# Mutating a minibinder against a bacterial globin

The starting design is an 80-residue minibinder that lays an N-terminal loop and two helices against a globin domain-containing protein from Pseudomonadota. All structures and binding outcomes here come from computational prediction, not from measurement.

Target sequence: MGNATEQHAELFNDSYERCIDNPNPPGFLQRFYKVFLSSSEEVAEKFKNTDFEKQTRVLKASLYYLMLSCNGSPEAMAHLRRIACLHSRKQLDIRPELYDLWLASLLQAAREYDPRFDQQTETAWRQVLSHGIDFMKSRY

Starting binder sequence: MSRYKFRISESSLRDIAYYAVDNFDDANEAVRFIVVLFENAPISGDDSDDDDDDDEDEEVRELLERFIEFIEEKFEERNR

Folding the sequences together gives this model.
């Protein structure tokens, strides 16, 4: 269950698009950040001076590169290596446990923003994203 | 169904293009970043940079050209 299948990739992609296209305020990614910042004082501290319009764009780029790395793209993996270095102990110090909070918060927002979100959909999100997240954790 | 390709909406591409403008020093680097996204569809990579393929790649090329123009315009706005 550690690898995305074509069915999981399709379910994830459709679900992600429904979330992004959902017009309900404050928006999928803004809701994600509200949940994520509330999940831990450490997270809130790391983001205390953040411009969230810019950070939302960073998140979209990161999510897309995680998707592409799941698909085996060498260029996406090269980008993830660069990002992992920035998140590592010597740089931003993003502890592996924070990725767990990040994923849980993303899934909570997806559950709220995708009206078709179910257990199959959640499995698809986890399968697509876990490859890159586990890689990022491993480079701490 | 054959190999699934992750789709990306124009809205998401726009946000990633803004990311590229913010995170690279010049337009050429930002454009290369976007080109990498377009190249990572699981498309057969046989000769596409040297080949004038005018069937299934036409729509992708037109979209890429629009985003190159978008990035270049944003760098001009920054330089005003």
């Amino acid at each position: 269950m550690g690898n995305a299948t074509e069915q999981h990739a399709e379910l994830f992609n459709d679900s992600y698009e429904r979330c992004i296209d959902n017009p309900n305020p404050p928006g999928f990614l803004q809701r994600f950040y509200k949940v994520f910042l509330s999940s831990s004082e450490e997270v809130a501290e790391k983001f205390k001076n953040t411009d969230f319009e810019k950070q939302t764009r960073v998140l979209k780029a990161s999510l897309y590169y995680l998707m592409l790395s799941c698909n085996g793209s060498p260029e996406a993996m090269a980008h993830l290596r660069r990002i992992a270095c920035l998140h590592s102990r010597k740089q931003l110090d993003i502890r592996p446990e924070l990725y767990d909070l990040w994923l849980a918060s993303l899934l909570q927002a997806a559950r709220e923003y995708d009206p078709r979100f179910d257990q199959q959909t959640e499995t698809a999100w986890r399968q697509v994203l876990s490859h890159g997240i586990d890689f990022m954790k491993s480079r701490y | 169904m054959s190999r699934y390709k992750f789709r990306i909406s124009e809205s998401s591409l726009r946000d990633i293009a803004y990311y590229a403008v913010d995170n690279f020093d010049d337009a050429n680097e930002a454009v290369r970043f976007i080109v990498v996204l377009f190249e990572n569809a699981p498309i057969s990579g046989d000769d596409s940079d040297d080949d004038d393929d005018d069937d299934e790649d036409e729509e992708v090329r037109e979209l890429l050209e629009r985003f190159i123009e978008f990035i270049e315009e944003k760098f001009e706005e920054r330089n005003r």

In the binder's loop, Phe6 rests among target Ala9, Phe12, Met67 and Val128, while Arg7 forms salt bridges with target Asp14 and Glu17. From the first helix, binder Asp15 and Asp22 pair with target Lys60 and Arg57, respectively, and binder Ile16 and Tyr19 cover target Ala61. The second helix lies over target Tyr65, Leu68, Glu75 and His79.

Every mutation is in the binder. Each design is built on and compared with the current lead, initially the starting design.

## Design 1: Arg7 to His, Asp15 to Lys

How does changing these charged loop and first-helix residues affect the prediction?

Result: The pair is predicted to be strongly deleterious and is dropped. No reliable pose emerges. His probably cannot replace Arg's salt bridges to target Asp14 and Glu17, and Lys would put a positive charge beside target Lys60. Either could be responsible.

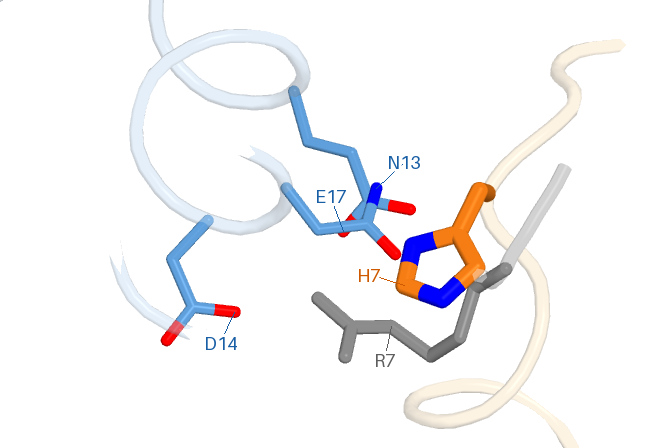
Arg7 to His, overlaid on the earlier pose near target Asn13, Asp14 and Glu17, with the old side chain gray, the new one orange and target residues blue. Only one of the repeated predictions is pictured each time, with dashes for its possible hydrogen bonds; a bond that most other predictions lack is treated as absent in the text.

## Design 2: Asp22 to Glu, Asn40 to Gln

What follows from lengthening a polar side chain on each interface helix?

Result: This design ranks better and becomes the current lead. Glu22 keeps the salt bridge to target Arg57. Gln40 stays against target Leu68 and adds a hydrogen bond to target Ser73. Extra reach may help, though neither mutation is tested alone.

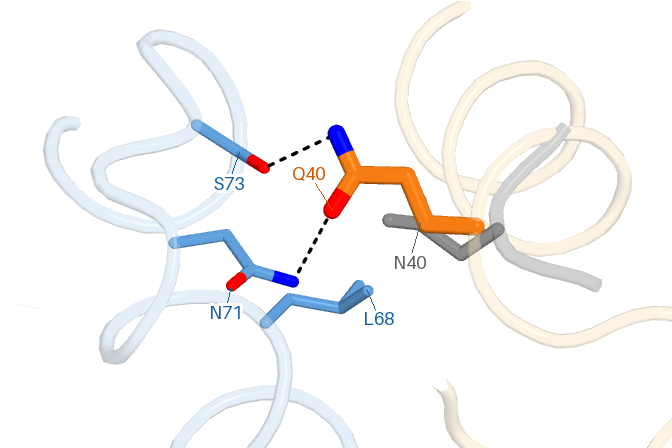
Asn40 to Gln, overlaid on the new pose near target Leu68, Asn71 and Ser73.

## Design 3: Tyr19 to Phe

How does the first helix fare without this hydroxyl?

Result: The binder is predicted to bind more weakly, so Tyr19 stays. Phe still covers target Val58 and Ala61 and touches target Arg57, but loses the packing and hydrogen bond with target His79. That polar link is the likely cost.

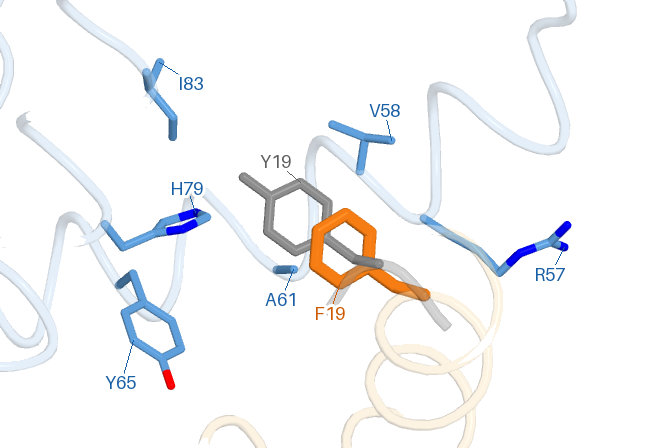
Tyr19 to Phe, with target Arg57, Val58, Ala61, Tyr65 and His79.

## Design 4: Arg7 to Asp, Phe24 to Asn

What do these two loop mutations do?

Result: The predicted effect is strongly negative, and both are discarded. The complex cannot be modelled with confidence. Asp7 would face the acidic target Asp14 and Glu17, inviting repulsion, while Asn24 removes a ring that lay against target His79.

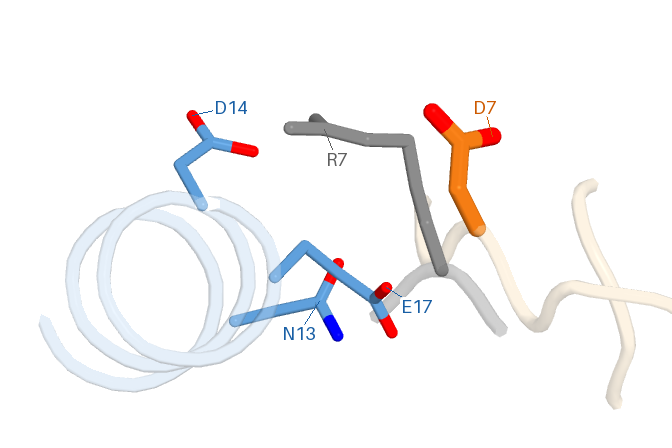
Arg7 to Asp, with target Asn13, Asp14 and Glu17.

## Design 5: Arg3 to Lys, Ser12 to Asp

What happens with another base in the loop and an acid on the first helix?

Result: The pair is predicted to be beneficial, making this the current lead. Ser12 only grazed the target, whereas Asp12 forms hydrogen bonds with target Tyr16 and Tyr64 and a salt bridge with target Lys60. Lys3, like Arg before it, makes only glancing contact. The contacts favor Asp12 as the explanation, without isolating it.

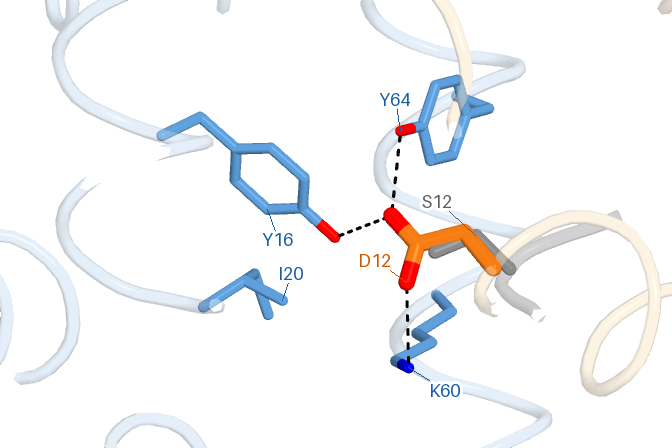
Ser12 to Asp, with target Tyr16, Ile20, Lys60 and Tyr64.

## Design 6: Arg7 to Ile, Leu37 to Ala

How do a nonpolar loop residue and a smaller second-helix residue combine?

Result: The design ranks worse and is set aside. Ile7 gives up the bonds to target Asn13, Asp14 and Glu17, and Ala37 lacks Leu's packing on target Tyr65. The binder shifts, bringing both new residues against target Tyr64 and pulling binder Tyr4 from its contacts.

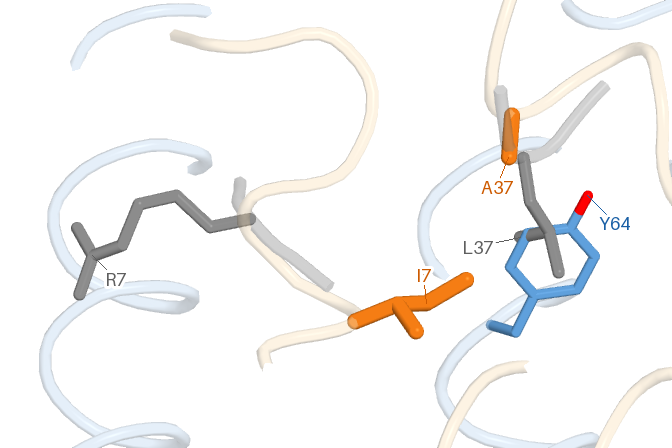
Arg7 to Ile and Leu37 to Ala, overlaid on the new pose near target Tyr64.

## Design 7: Leu37 to Phe

What does an aromatic ring do at this second-helix position?

Result: Weaker binding is predicted, so Leu37 remains. Phe keeps target Tyr65 and adds target Tyr64 and Leu68, but binder Phe6, Ile16 and Phe33 lose packing. The larger ring may disturb the surrounding fit.

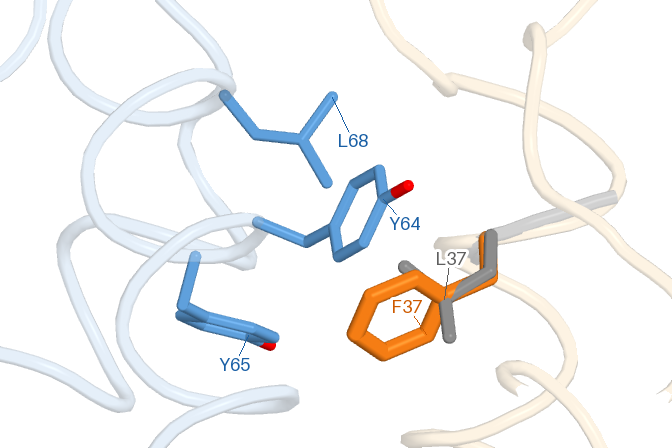
Leu37 to Phe, with target Tyr64, Tyr65 and Leu68.

## Design 8: Ser9 to Leu

What is the effect of a larger, nonpolar residue just before the first helix?

Result: The mutation is predicted to be neutral and is not kept. Ser only brushed target Tyr64; Leu hydrogen-bonds to it through the backbone and lies against target Tyr16 and Glu17. However, binder Ile16 and Phe33 leave target Ala61, so gains and losses may cancel.

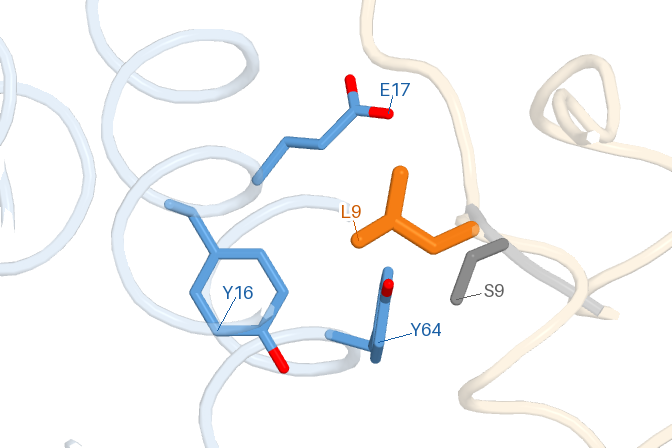
Ser9 to Leu, with target Tyr16, Glu17 and Tyr64.

## Design 9: Asp12 to Gln

How does a longer, uncharged side chain fare here on the first helix?

Result: This design ranks far worse, and Asp12 stays. Gln only skims target Tyr16, losing the hydrogen bonds to target Tyr16 and Tyr64 and the salt bridge to target Lys60. A short, negatively charged group appears well matched to this cluster of donors.

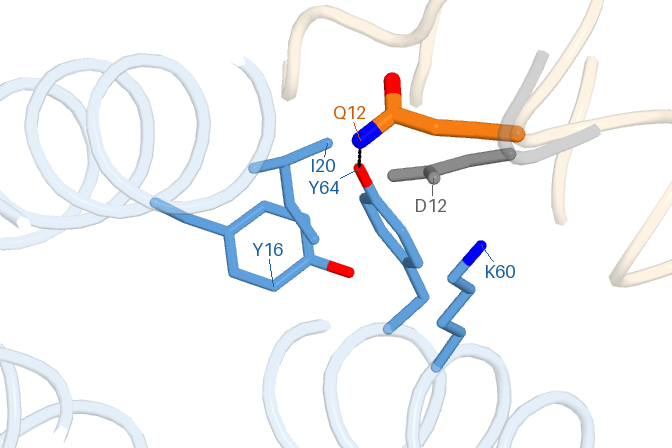
Asp12 to Gln, with target Tyr16, Ile20, Lys60 and Tyr64.

## Design 10: Ser44 to Lys

What does a positive charge do in the loop after the second helix?

Result: The predicted effect is negligible, so Ser44 remains. Its hydrogen bond to target Glu17 gives way to simple packing by Lys. Despite the opposite charges, no salt bridge appears.

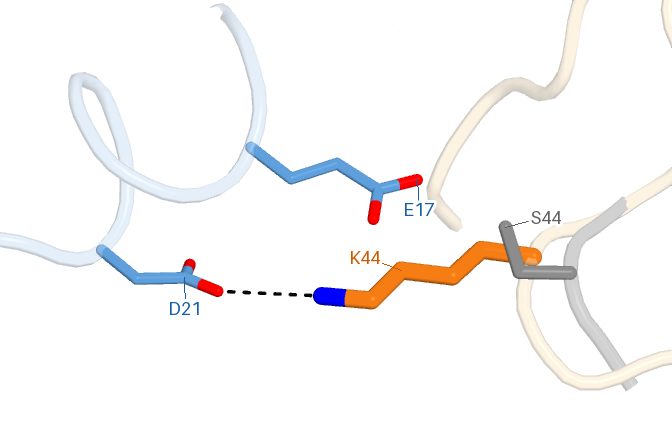
Ser44 to Lys, with target Glu17 and Asp21.

## Design 11: Phe33 to Ile

How does a branched side chain compare with a ring on the second helix?

Result: The design ranks about the same and is not adopted. Ile loses target Ala61 but keeps the packing on target Tyr65 and His79 and the backbone hydrogen bond to that tyrosine. Aromaticity seems unnecessary here.

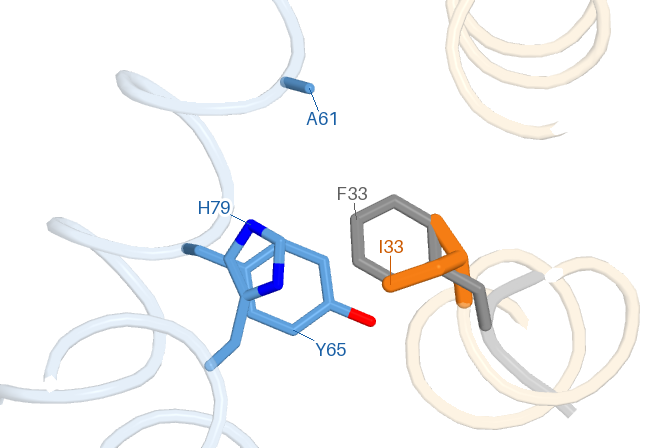
Phe33 to Ile, with target Ala61, Tyr65 and His79.

## Design 12: Ala41 to Met

What comes of a longer side chain just beyond the second helix?

Result: This design is predicted to bind more tightly and becomes the current lead. Ala scarcely reached target Leu68, while Met settles against target Tyr64, Met67 and Leu68. Its flexible, nonpolar chain probably covers hydrophobic surface that Ala left open.

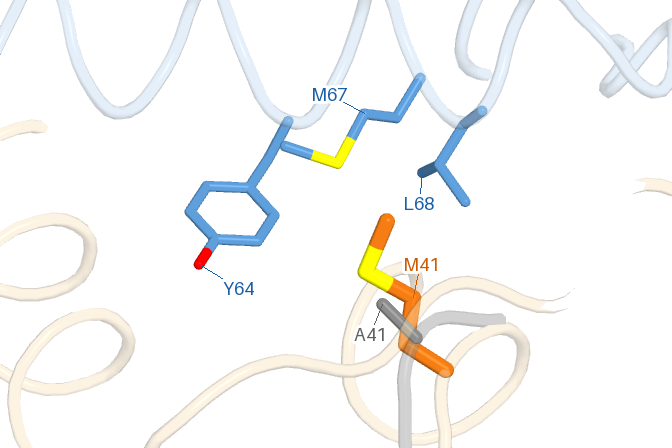
Ala41 to Met, with target Tyr64, Met67 and Leu68.

## Design 13: Lys5 to Leu

How does removing this N-terminal loop charge affect the prediction?

Result: The predicted effect is neutral, and Lys5 is retained. Lys only grazed target Ala9 and Asn13. Leu rests on target Glu6 and Asn71, but binder residues 2 to 4 lose contacts, suggesting an even trade.

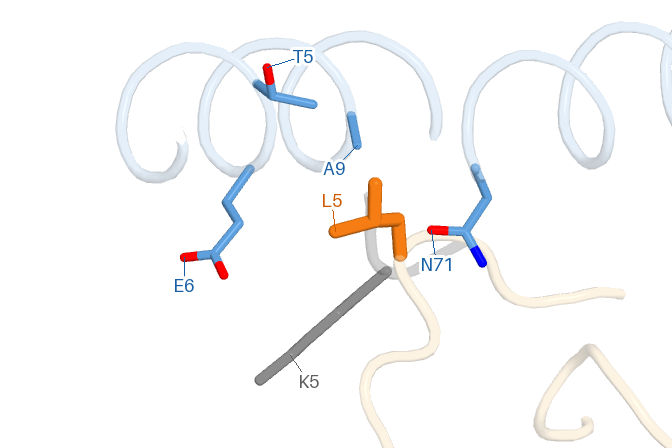
Lys5 to Leu, with target Thr5, Glu6, Ala9 and Asn71.

## Design 14: Ser9 to Leu, Leu64 to Phe

What happens when Leu9 is paired with a third-helix mutation?

Result: The pair is predicted to be deleterious and is dropped. Leu9 repeats its earlier contacts and adds target Ile20, while binder Ile16 loses packing. Binder position 64 has no lasting target contact as Leu or Phe. Since Leu9 alone was neutral in an earlier lead, Phe64 may be the cause, but the contacts do not show how.

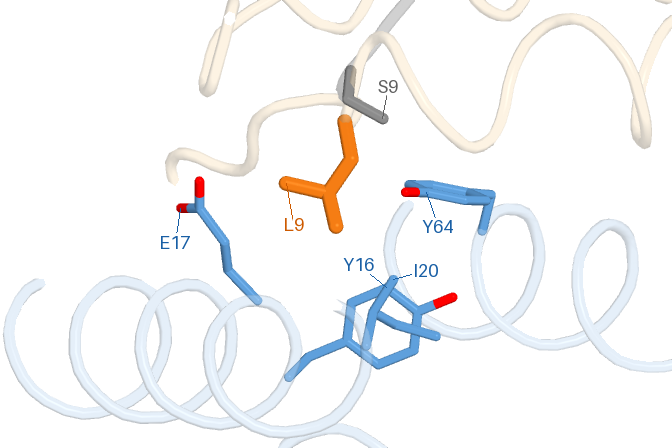
Ser9 to Leu, with target Tyr16, Glu17, Ile20 and Tyr64.

## Design 15: Ser9 to Leu, Arg32 to Tyr

What happens when Leu9 is paired with a second-helix mutation?

Result: Predicted binding is essentially unchanged, and neither is kept. Tyr32 reaches target Glu75, whereas Arg had no stable contact. Leu9 again gains packing as binder Ile16 loses target Lys60 and Ala61, a likely offset.

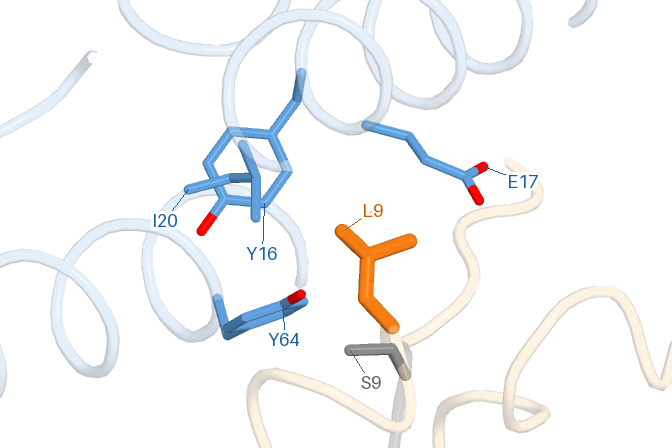
Ser9 to Leu, beside target Tyr16, Glu17, Ile20 and Tyr64.

## Design 16: Lys5 to Leu, Asp49 to Glu

How does Leu5 fare alongside a mutation in the long acidic loop?

Result: The design ranks level with the current lead, which stays. Leu5 makes the same trade as before, and binder position 49 has no persistent target contact with either acid.

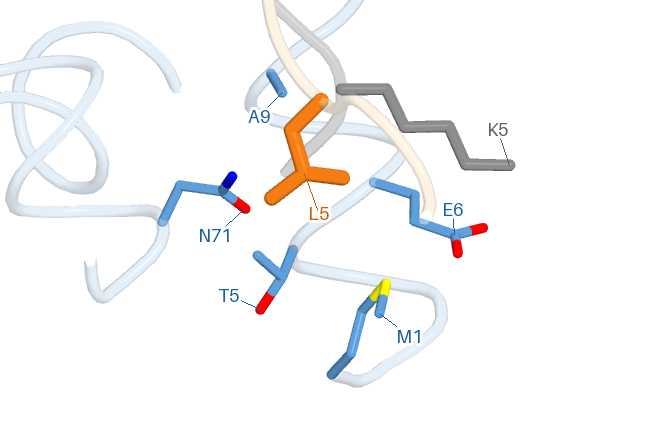
Lys5 to Leu, with target Thr5, Glu6, Ala9 and Asn71.

## Design 17: Phe6 to Met, Asp15 to Asn

What follows from replacing a loop ring and a first-helix acid?

Result: Much weaker binding is predicted, and both are discarded. No dependable pose is found. The mutations remove the ring nestled against target Phe12, Met67 and Val128 and the charge paired with target Lys60. Both losses may contribute.

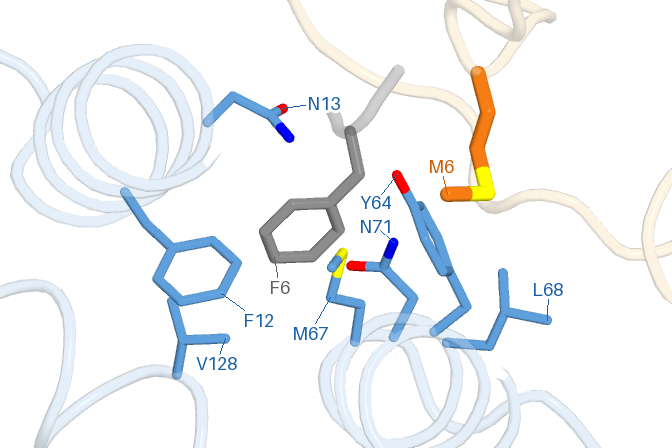
Phe6 to Met, overlaid on the earlier pose near target Phe12, Met67 and Val128.

## Design 18: Ser2 to Ala, Phe6 to Met

How does Met6 fare with a mutation near the N-terminus?

Result: The predicted effect is negative, so the current lead stands. Ala2 loses Ser's hydrogen bond to target Asn3, and Met6 holds none of Phe's contacts. The milder outcome than in Design 17 hints that Asp15 matters, though no design isolates it.

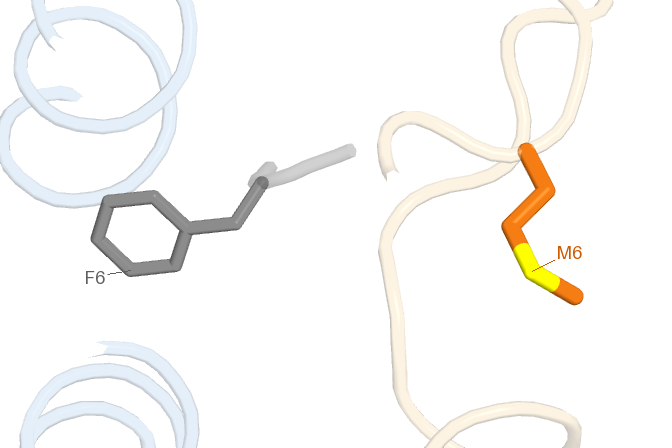
Phe6 to Met, overlaid on the new pose, with no target residue near enough to draw.

## Design 19: Asp12 to Tyr, Asp15 to Trp

What do aromatic residues do in place of these first-helix acids?

Result: The design ranks far worse and is not kept. Its placement on the target is uncertain. Both acids formed salt bridges with target Lys60, which uncharged rings cannot do, and their bulk may also crowd the site.

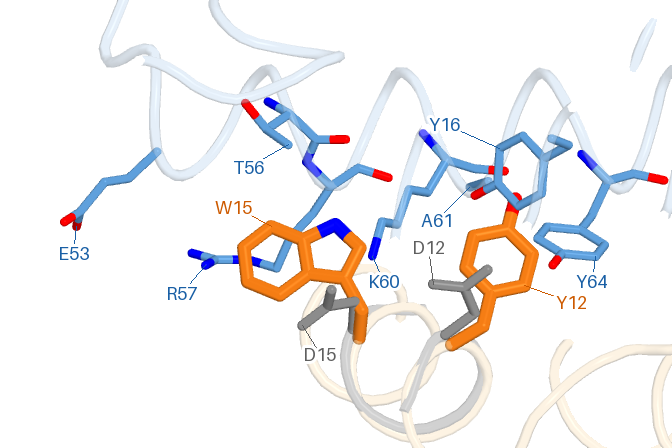
Asp12 to Tyr and Asp15 to Trp, overlaid on the earlier pose near target Tyr16, Arg57, Lys60 and Tyr64.

## The resulting binder

Design 12 is the best overall, ranking far better than the start with a confidently predicted interface. It carries Arg3 to Lys, Ser12 to Asp, Asp22 to Glu, Asn40 to Gln and Ala41 to Met.

Final binder sequence: MSKYKFRISESDLRDIAYYAVENFDDANEAVRFIVVLFEQMPISGDDSDDDDDDDEDEEVRELLERFIEFIEEKFEERNR

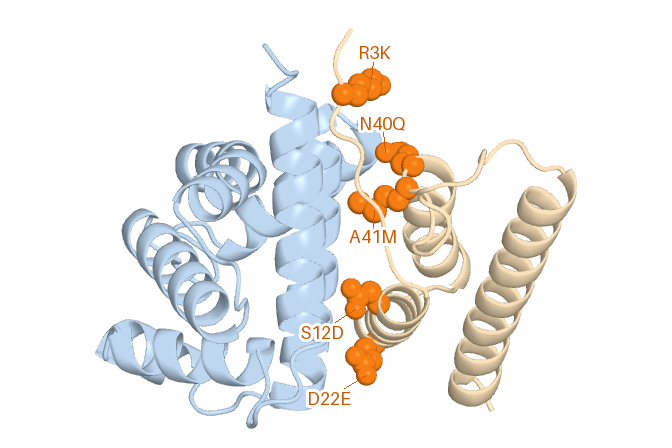
The final complex, with the target pale blue, the binder pale orange and side chains that differ from the start as orange spheres.

## What the predictions favor

The predictions favor matching the target's charged patches. Binder Asp12 suits target Tyr16, Lys60 and Tyr64, and acids at binder positions 15 and 22 pair with target Lys60 and Arg57. Binder Arg7 complements target Asp14 and Glu17. Every design replacing Arg7 or Asp15 ranks worse, though each carries a second mutation.

Nonpolar surfaces favor well-sized side chains: binder Met41 over target Tyr64, Met67 and Leu68, Leu37 on target Tyr65, and probably Phe6 beside target Phe12 and Val128. Binder position 33 accepts Phe or Ile. At the edge, Tyr is favored at binder position 19, and Gln40 can reach target Ser73. Binder positions 5, 9 and 44 tolerate the mutations tried, without predicted gain.

The predictions argue against removing the charges facing target Lys60 or Glu17, enlarging binder Leu37 to Phe, or assuming that new contacts help when they displace existing ones.